Mutating a minibinder against a bacterial DUF4258 protein

The target was a bacterial protein containing a DUF4258 domain, and the binder was a 73-residue miniprotein.

Target sequence: MLEPPGLRFIRAHVRAKRYRLTTHATTVRLERSITIPALERALLTGEIIERYPHDRPYPSCLVFGWLASGDPLHVVCSRGNIEPALRIVTLYEPEDALWGSDYKTRKVRK

Starting binder: SEKERILEEFLRALRLHYKEAKEMLKTGDYSQYPHVKHLGMFPSGEAFAKYLVRWSKRLIKKVKKALKEEAKQ

The site on the target had a helical side, running from T23 to E31, and a strand surface carrying Y52, V76, V89, T90 and Y92, bordered by loop residues such as D55 and R106. The binder's first and third helices faced the helical side, while its second helix and the preceding loop covered the strands and their border.

All structures and binding effects here came from computation, and none was measured. Each mutant was built on the best binder so far, the template, and judged against it.

1. With E20→V + L39→E, the binder's engagement with the target was predicted to be severely impaired. Binder E20 had hydrogen-bonded to target T23, and L39 had rested against target Y92. The mutant could not be placed reliably. Valine cannot make that side-chain bond, and glutamate brought charge to a hydrophobic contact, so either might have been responsible.

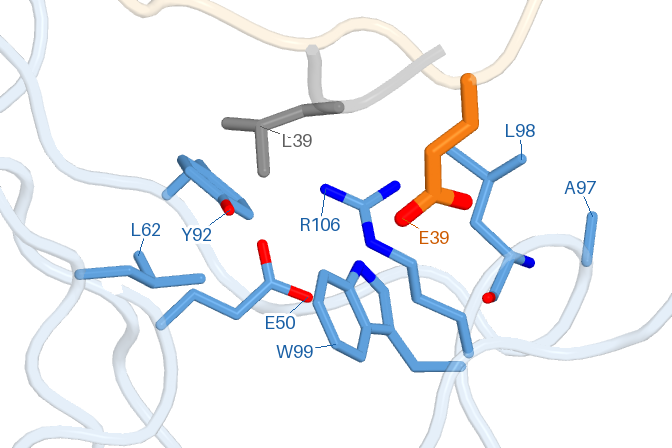
L39→E near target L62, Y92 and R106, with the mutant laid onto the earlier pose; in the close-ups, old side chains are gray, new ones orange and target residues blue. In every panel, a dashed line is a polar contact in that particular model; only those that persist from model to model count as bonds in the text.

2. Carrying H35→L, the binder was expected to bind less readily. The histidine had lain against target V76 and V89, but leucine found no lasting contact, and binder Y33 also lost V89. Leucine would seem a natural partner for valines, so a flat ring may have mattered more here than hydrophobicity alone.

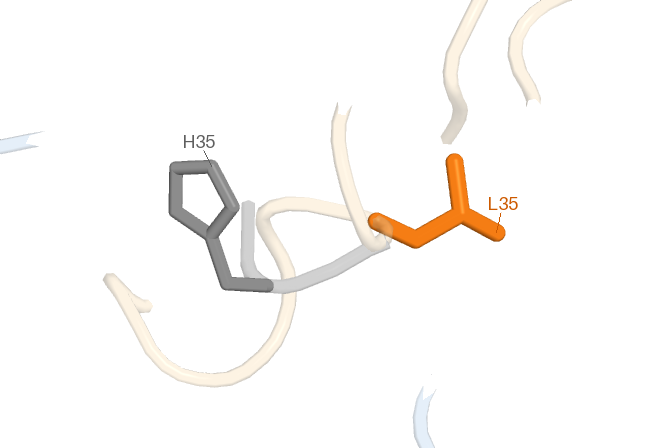
H35→L, with the old binder laid onto the new pose and no target residue near enough to be drawn.

3. Upon A13→L + Y33→Q, the modelled complex formed far less readily. Binder A13 had only grazed target T23, T26, T27 and L30, while Y33 had leaned on target H24 and V89. No dependable arrangement emerged. Leucine may have crowded the facing helix, or the aromatic ring may have been missed.

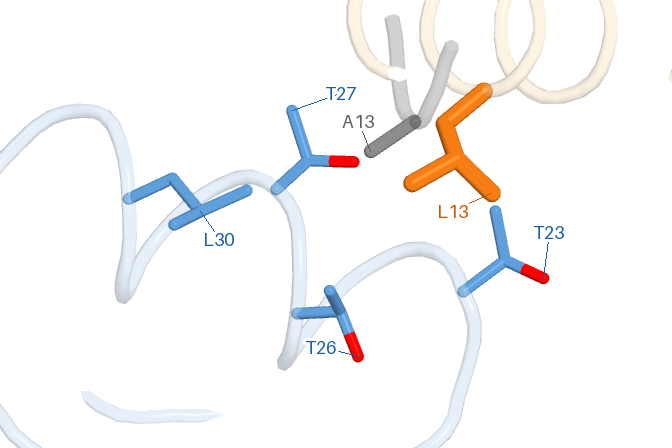
A13→L beside target T23, T26, T27 and L30.

4. H38→Y against the template: the predicted advantage lay with the template. The histidine had touched target Y52 and hydrogen-bonded to D55, with a backbone hydrogen bond to R106. Tyrosine kept only the backbone bond. Binder P34 gained target R56, while F10 lost target T27. The longer ring probably could not offer D55 a donor in the same place.

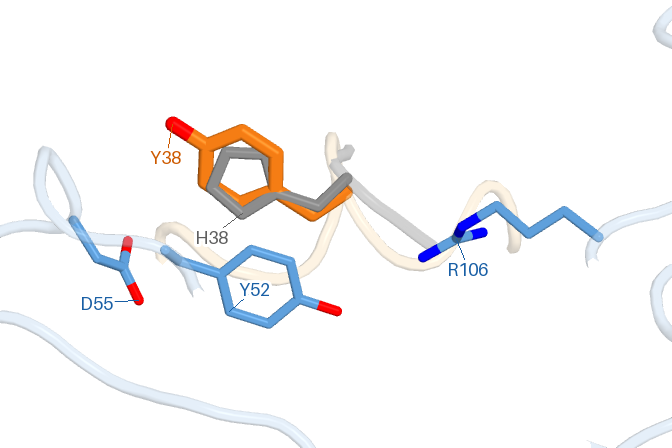
H38→Y with target Y52, D55 and R106.

5. Taking on L16→Y + L39→Q was predicted to impair engagement. Both positions kept their target partners, T23 for the tyrosine and Y92 for the glutamine, while binder Y33 traded target V89 for T22. A polar amide may suit Y92 less well than leucine, but these small shifts did not clearly explain the loss.

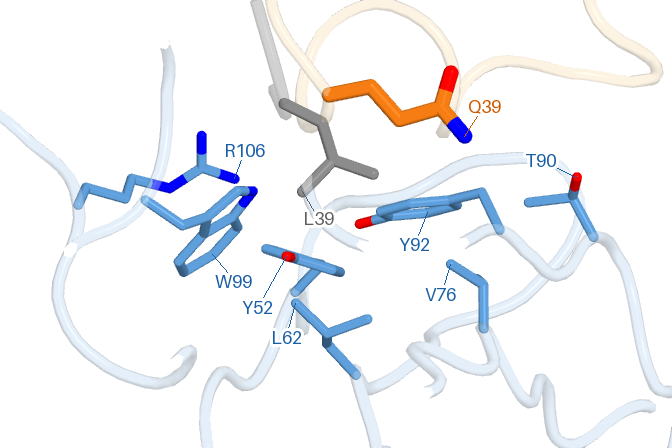
L39→Q among target L62, V76, T90 and Y92.

6. Given H38→E + W55→S, the binder was expected to bind much less readily, and its position became uncertain. Glutamate put a negative charge where histidine had bonded to target D55. Serine removed the large ring that had covered target T27 and E31. Repulsion and lost packing were both plausible causes.

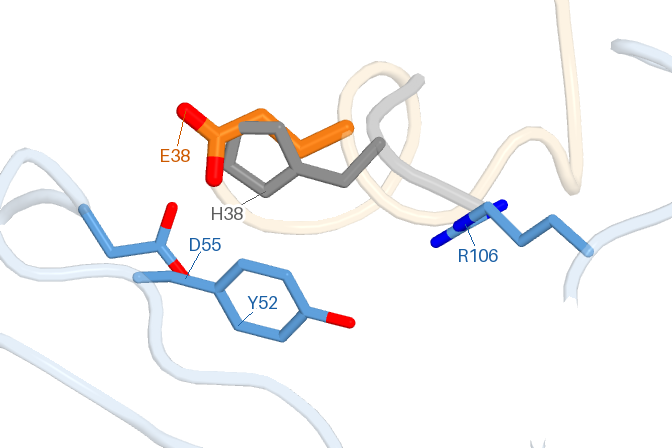
H38→E with target Y52, D55 and R106.

7. After E9→Y, the complex was computed to form far less readily. The glutamate had made a salt bridge with target R29 and lain against L30, whereas the mutant had no trustworthy placement. Tyrosine gave up the charge pairing, and its bulk may have been a further burden.

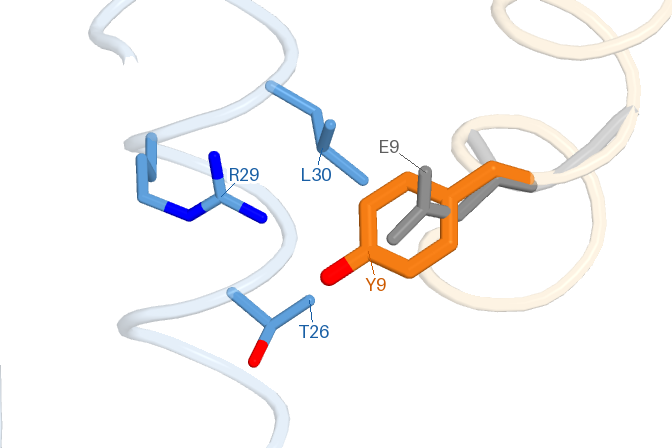
E9→Y near target T26, R29 and L30, with the mutant laid onto the earlier pose.

8. Between Y33→I + P34→L and the template, predicted binding favored the template. Isoleucine did not maintain the tyrosine's contacts with target H24 and V89, and leucine met target R56 where proline had met D55. Binder H35 also lost target V76. Removing both an aromatic ring and a rigid proline may have reshaped the loop.

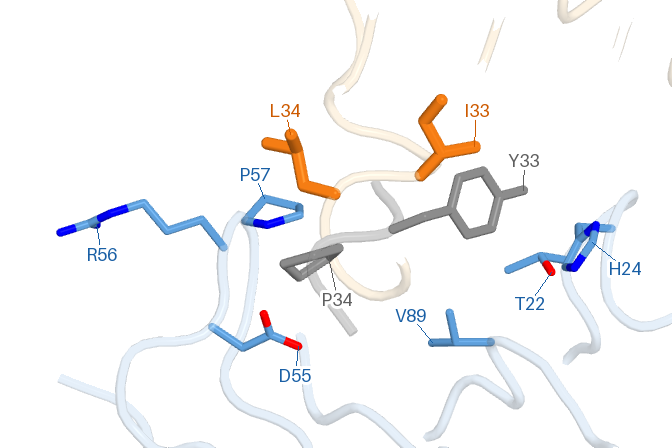
Y33→I + P34→L with target H24, D55, R56 and V89.

9. With H17→N + L39→K, engagement looked likely to be impaired. Asparagine still touched target H24 and T27, but lacked the histidine's contact with T23 and hydrogen bond to H24. Lysine stayed against target Y92. Binder P34 gained target R56 and binder L52 gained H24, yet H38 lost its links to target Y52, D55 and R106. Lysine's charge may have disturbed that neighborhood, though this pair could not separate the two mutations.

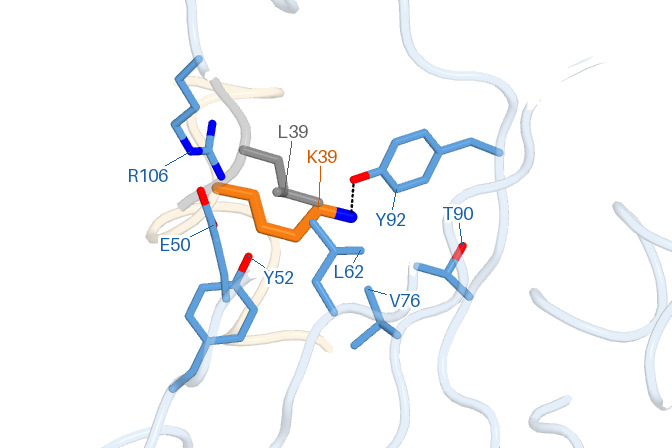
L39→K near target Y52, Y92 and R106.

10. Bearing F10→I, the binder was predicted to bind far less readily. The phenylalanine had spread across target T27, L30 and E31, and without it the model could not settle the binder on the target. Isoleucine is hydrophobic too, but it probably lacked the reach and flat face to cover that patch.

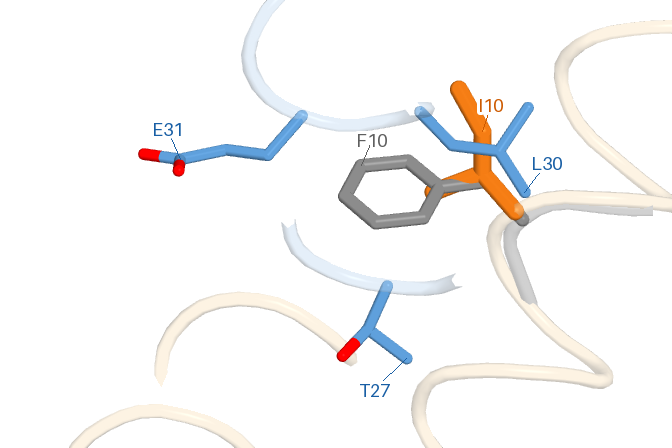
F10→I beside target T27, L30 and E31, with the mutant laid onto the earlier pose.

11. Upon E9→A, the modelled complex formed less readily. The salt bridge to target R29 disappeared, and alanine only brushed L30. Since both a small and a large uncharged residue had fallen short, the glutamate's charge probably mattered. The milder loss with alanine suggested that tyrosine's size had carried an extra cost.

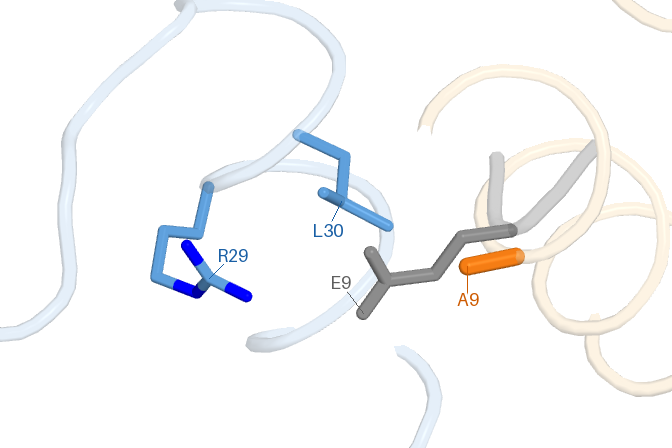
E9→A with target R29 and L30.

12. Set against the template, L39→W came off worse in predicted binding. Leucine had nestled against target Y92, while the tryptophan mutant could not be positioned with any certainty. The indole was perhaps too large for the space. Every replacement of L39 had now accompanied a loss, though only this one was tested alone.

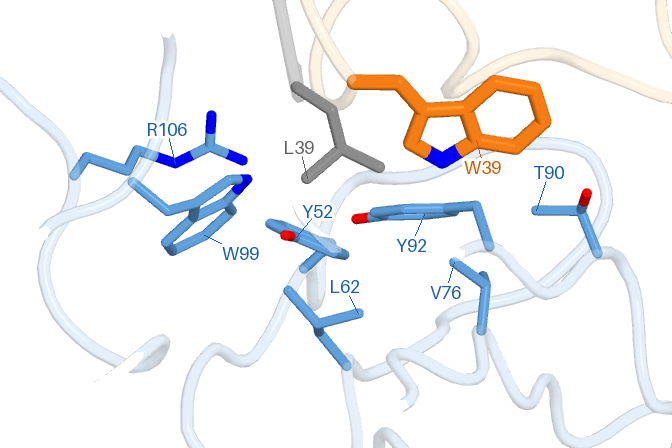
L39→W among target L62, V76, Y92 and W99.

13. With F10→Y, engagement was expected to be impaired. The ring still met target L30 and E31, but no longer T27. Tyrosine differs from phenylalanine only by a hydroxyl, which suggested a snug site with little room for a polar tip.

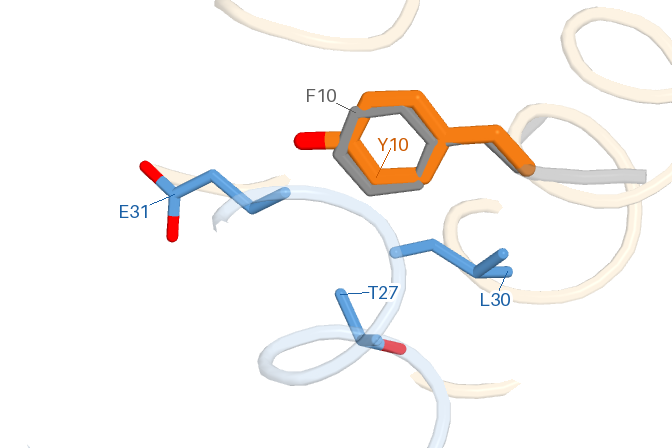
F10→Y with target T27, L30 and E31.

14. Carrying L16→E, the binder was predicted to bind about as before, and the template was retained. Glutamate lay against target T23 just as leucine had. Tolerance of so different a side chain suggested a partly exposed position that did not require a hydrophobic residue.

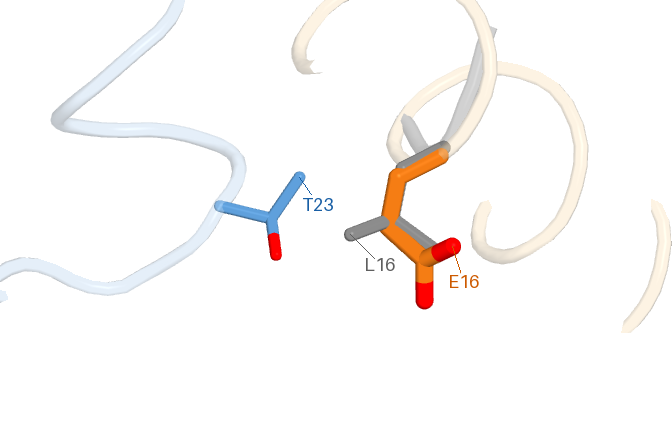
L16→E beside target T23.

15. Upon H35→F + W55→R, the complex was computed to form far more readily, and this mutant became the template. Phenylalanine lay against target V89 and T90, where histidine had met V76 and V89, although binder Y33 lost V89. Tryptophan had simply covered target T27 and E31. Arginine instead hydrogen-bonded to both the side chain and backbone of T27 and formed a salt bridge with E31. A nonpolar ring on the strands and a cation beside an acid both made chemical sense, but neither was tested alone, so the credit belonged to the pair.

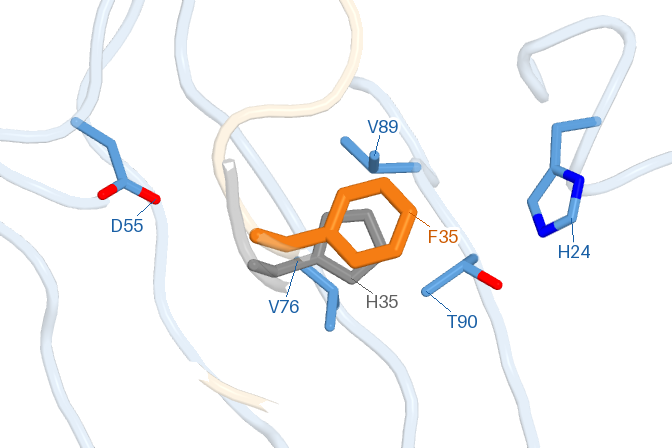
H35→F with target V76, V89 and T90.

16. L14→M against the new template: the prediction strongly favored the template. Methionine touched target T27, as leucine had, so the contacts did not explain the large drop. One possibility was that branched leucine supported the binder's own helix packing better than flexible methionine.

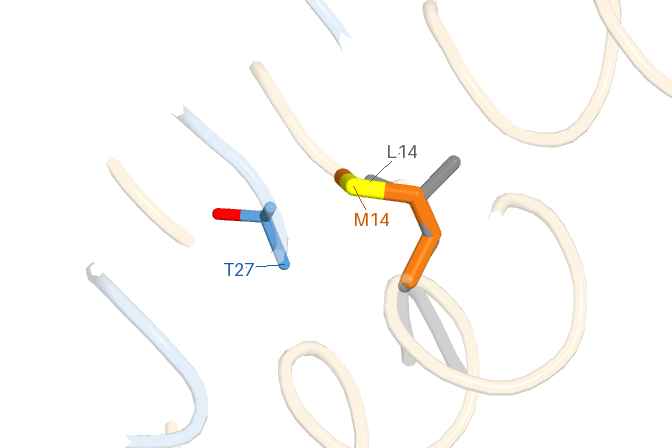
L14→M beside target T27.

17. Adopting F35→L + H38→L was predicted to impair engagement. Neither leucine held on to the target. Binder position 35 lost target V89 and T90, and position 38 lost Y52 and the hydrogen bonds to D55 and R106. This agreed with the earlier single mutants, which had suggested a need for a ring at 35 and a well-placed donor at 38.

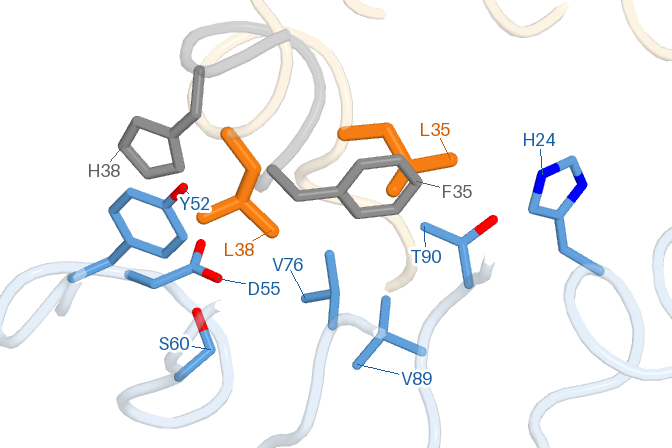
F35→L + H38→L with target Y52, D55, V89 and T90.

18. Given F10→Y on this template, the binder was expected to bind far less readily. The ring again kept target L30 and E31 and lost T27. This time binder R55 also lost its hydrogen bonds to T27, and binder L59 lost target E31. The hydroxyl may have disrupted the arginine's network, which would explain the steeper penalty.

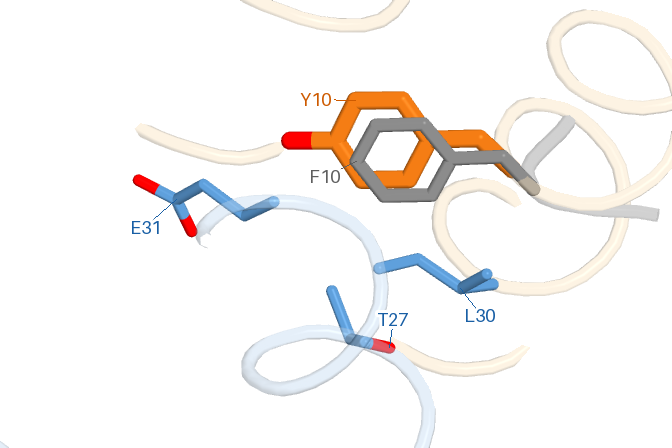
F10→Y with target T27, L30 and E31.

19. Upon H17→N, the modelled complex formed more readily, and the mutation was kept. Like histidine, asparagine touched target T23, H24 and T27 and hydrogen-bonded to H24. Elsewhere, binder Y33 regained target V89, F35 reached V76, and M41 met Y92. The smaller polar side chain may have let the binder sit closer. Its earlier loss alongside L39→K might therefore have reflected the lysine, although the template had also changed.

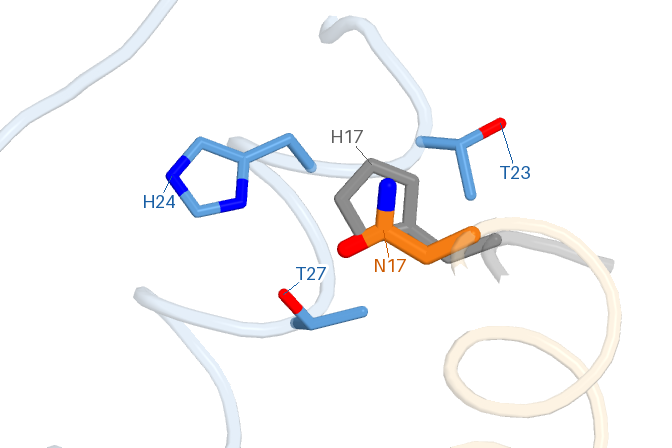
H17→N with target T23, H24 and T27.

The best design overall carried H17→N + H35→F + W55→R. It was predicted to bind far better than the starting binder, with a confidently modelled interface.

Final binder: SEKERILEEFLRALRLNYKEAKEMLKTGDYSQYPFVKHLGMFPSGEAFAKYLVRRSKRLIKKVKKALKEEAKQ

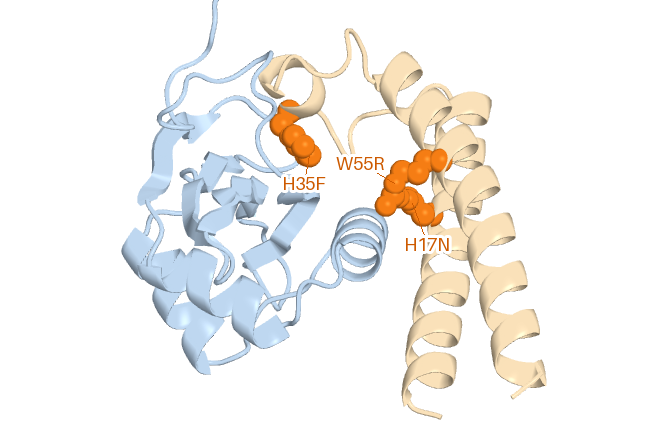
The final complex, with the target in pale blue, the binder in pale orange and the side chains that differ from the start as orange spheres.

So what did this target want? On its helical side, the predictions favored binder E9 paired with target R29, phenylalanine at binder position 10 across target T27, L30 and E31, and leucine at 14 against T27. They favored a compact hydrogen-bonding asparagine at 17 facing target H24, while position 16 accepted leucine or glutamate. Over the strands and their border, they favored histidine at binder position 38, bonded to target D55, and leucine at 39 against Y92. The large gain came from phenylalanine at 35, on target V76, V89 and T90, together with arginine at 55, bound to target T27 and E31.

The predictions argued against removing the charge at binder position 9, and against even conservative swaps at 10 and 14. They also disfavored leucine at 35, tyrosine at 38 and tryptophan at 39. Polar or charged residues at 39, and replacements of binder A13, E20, Y33 or P34, lost only in combinations, so the case against those was less certain.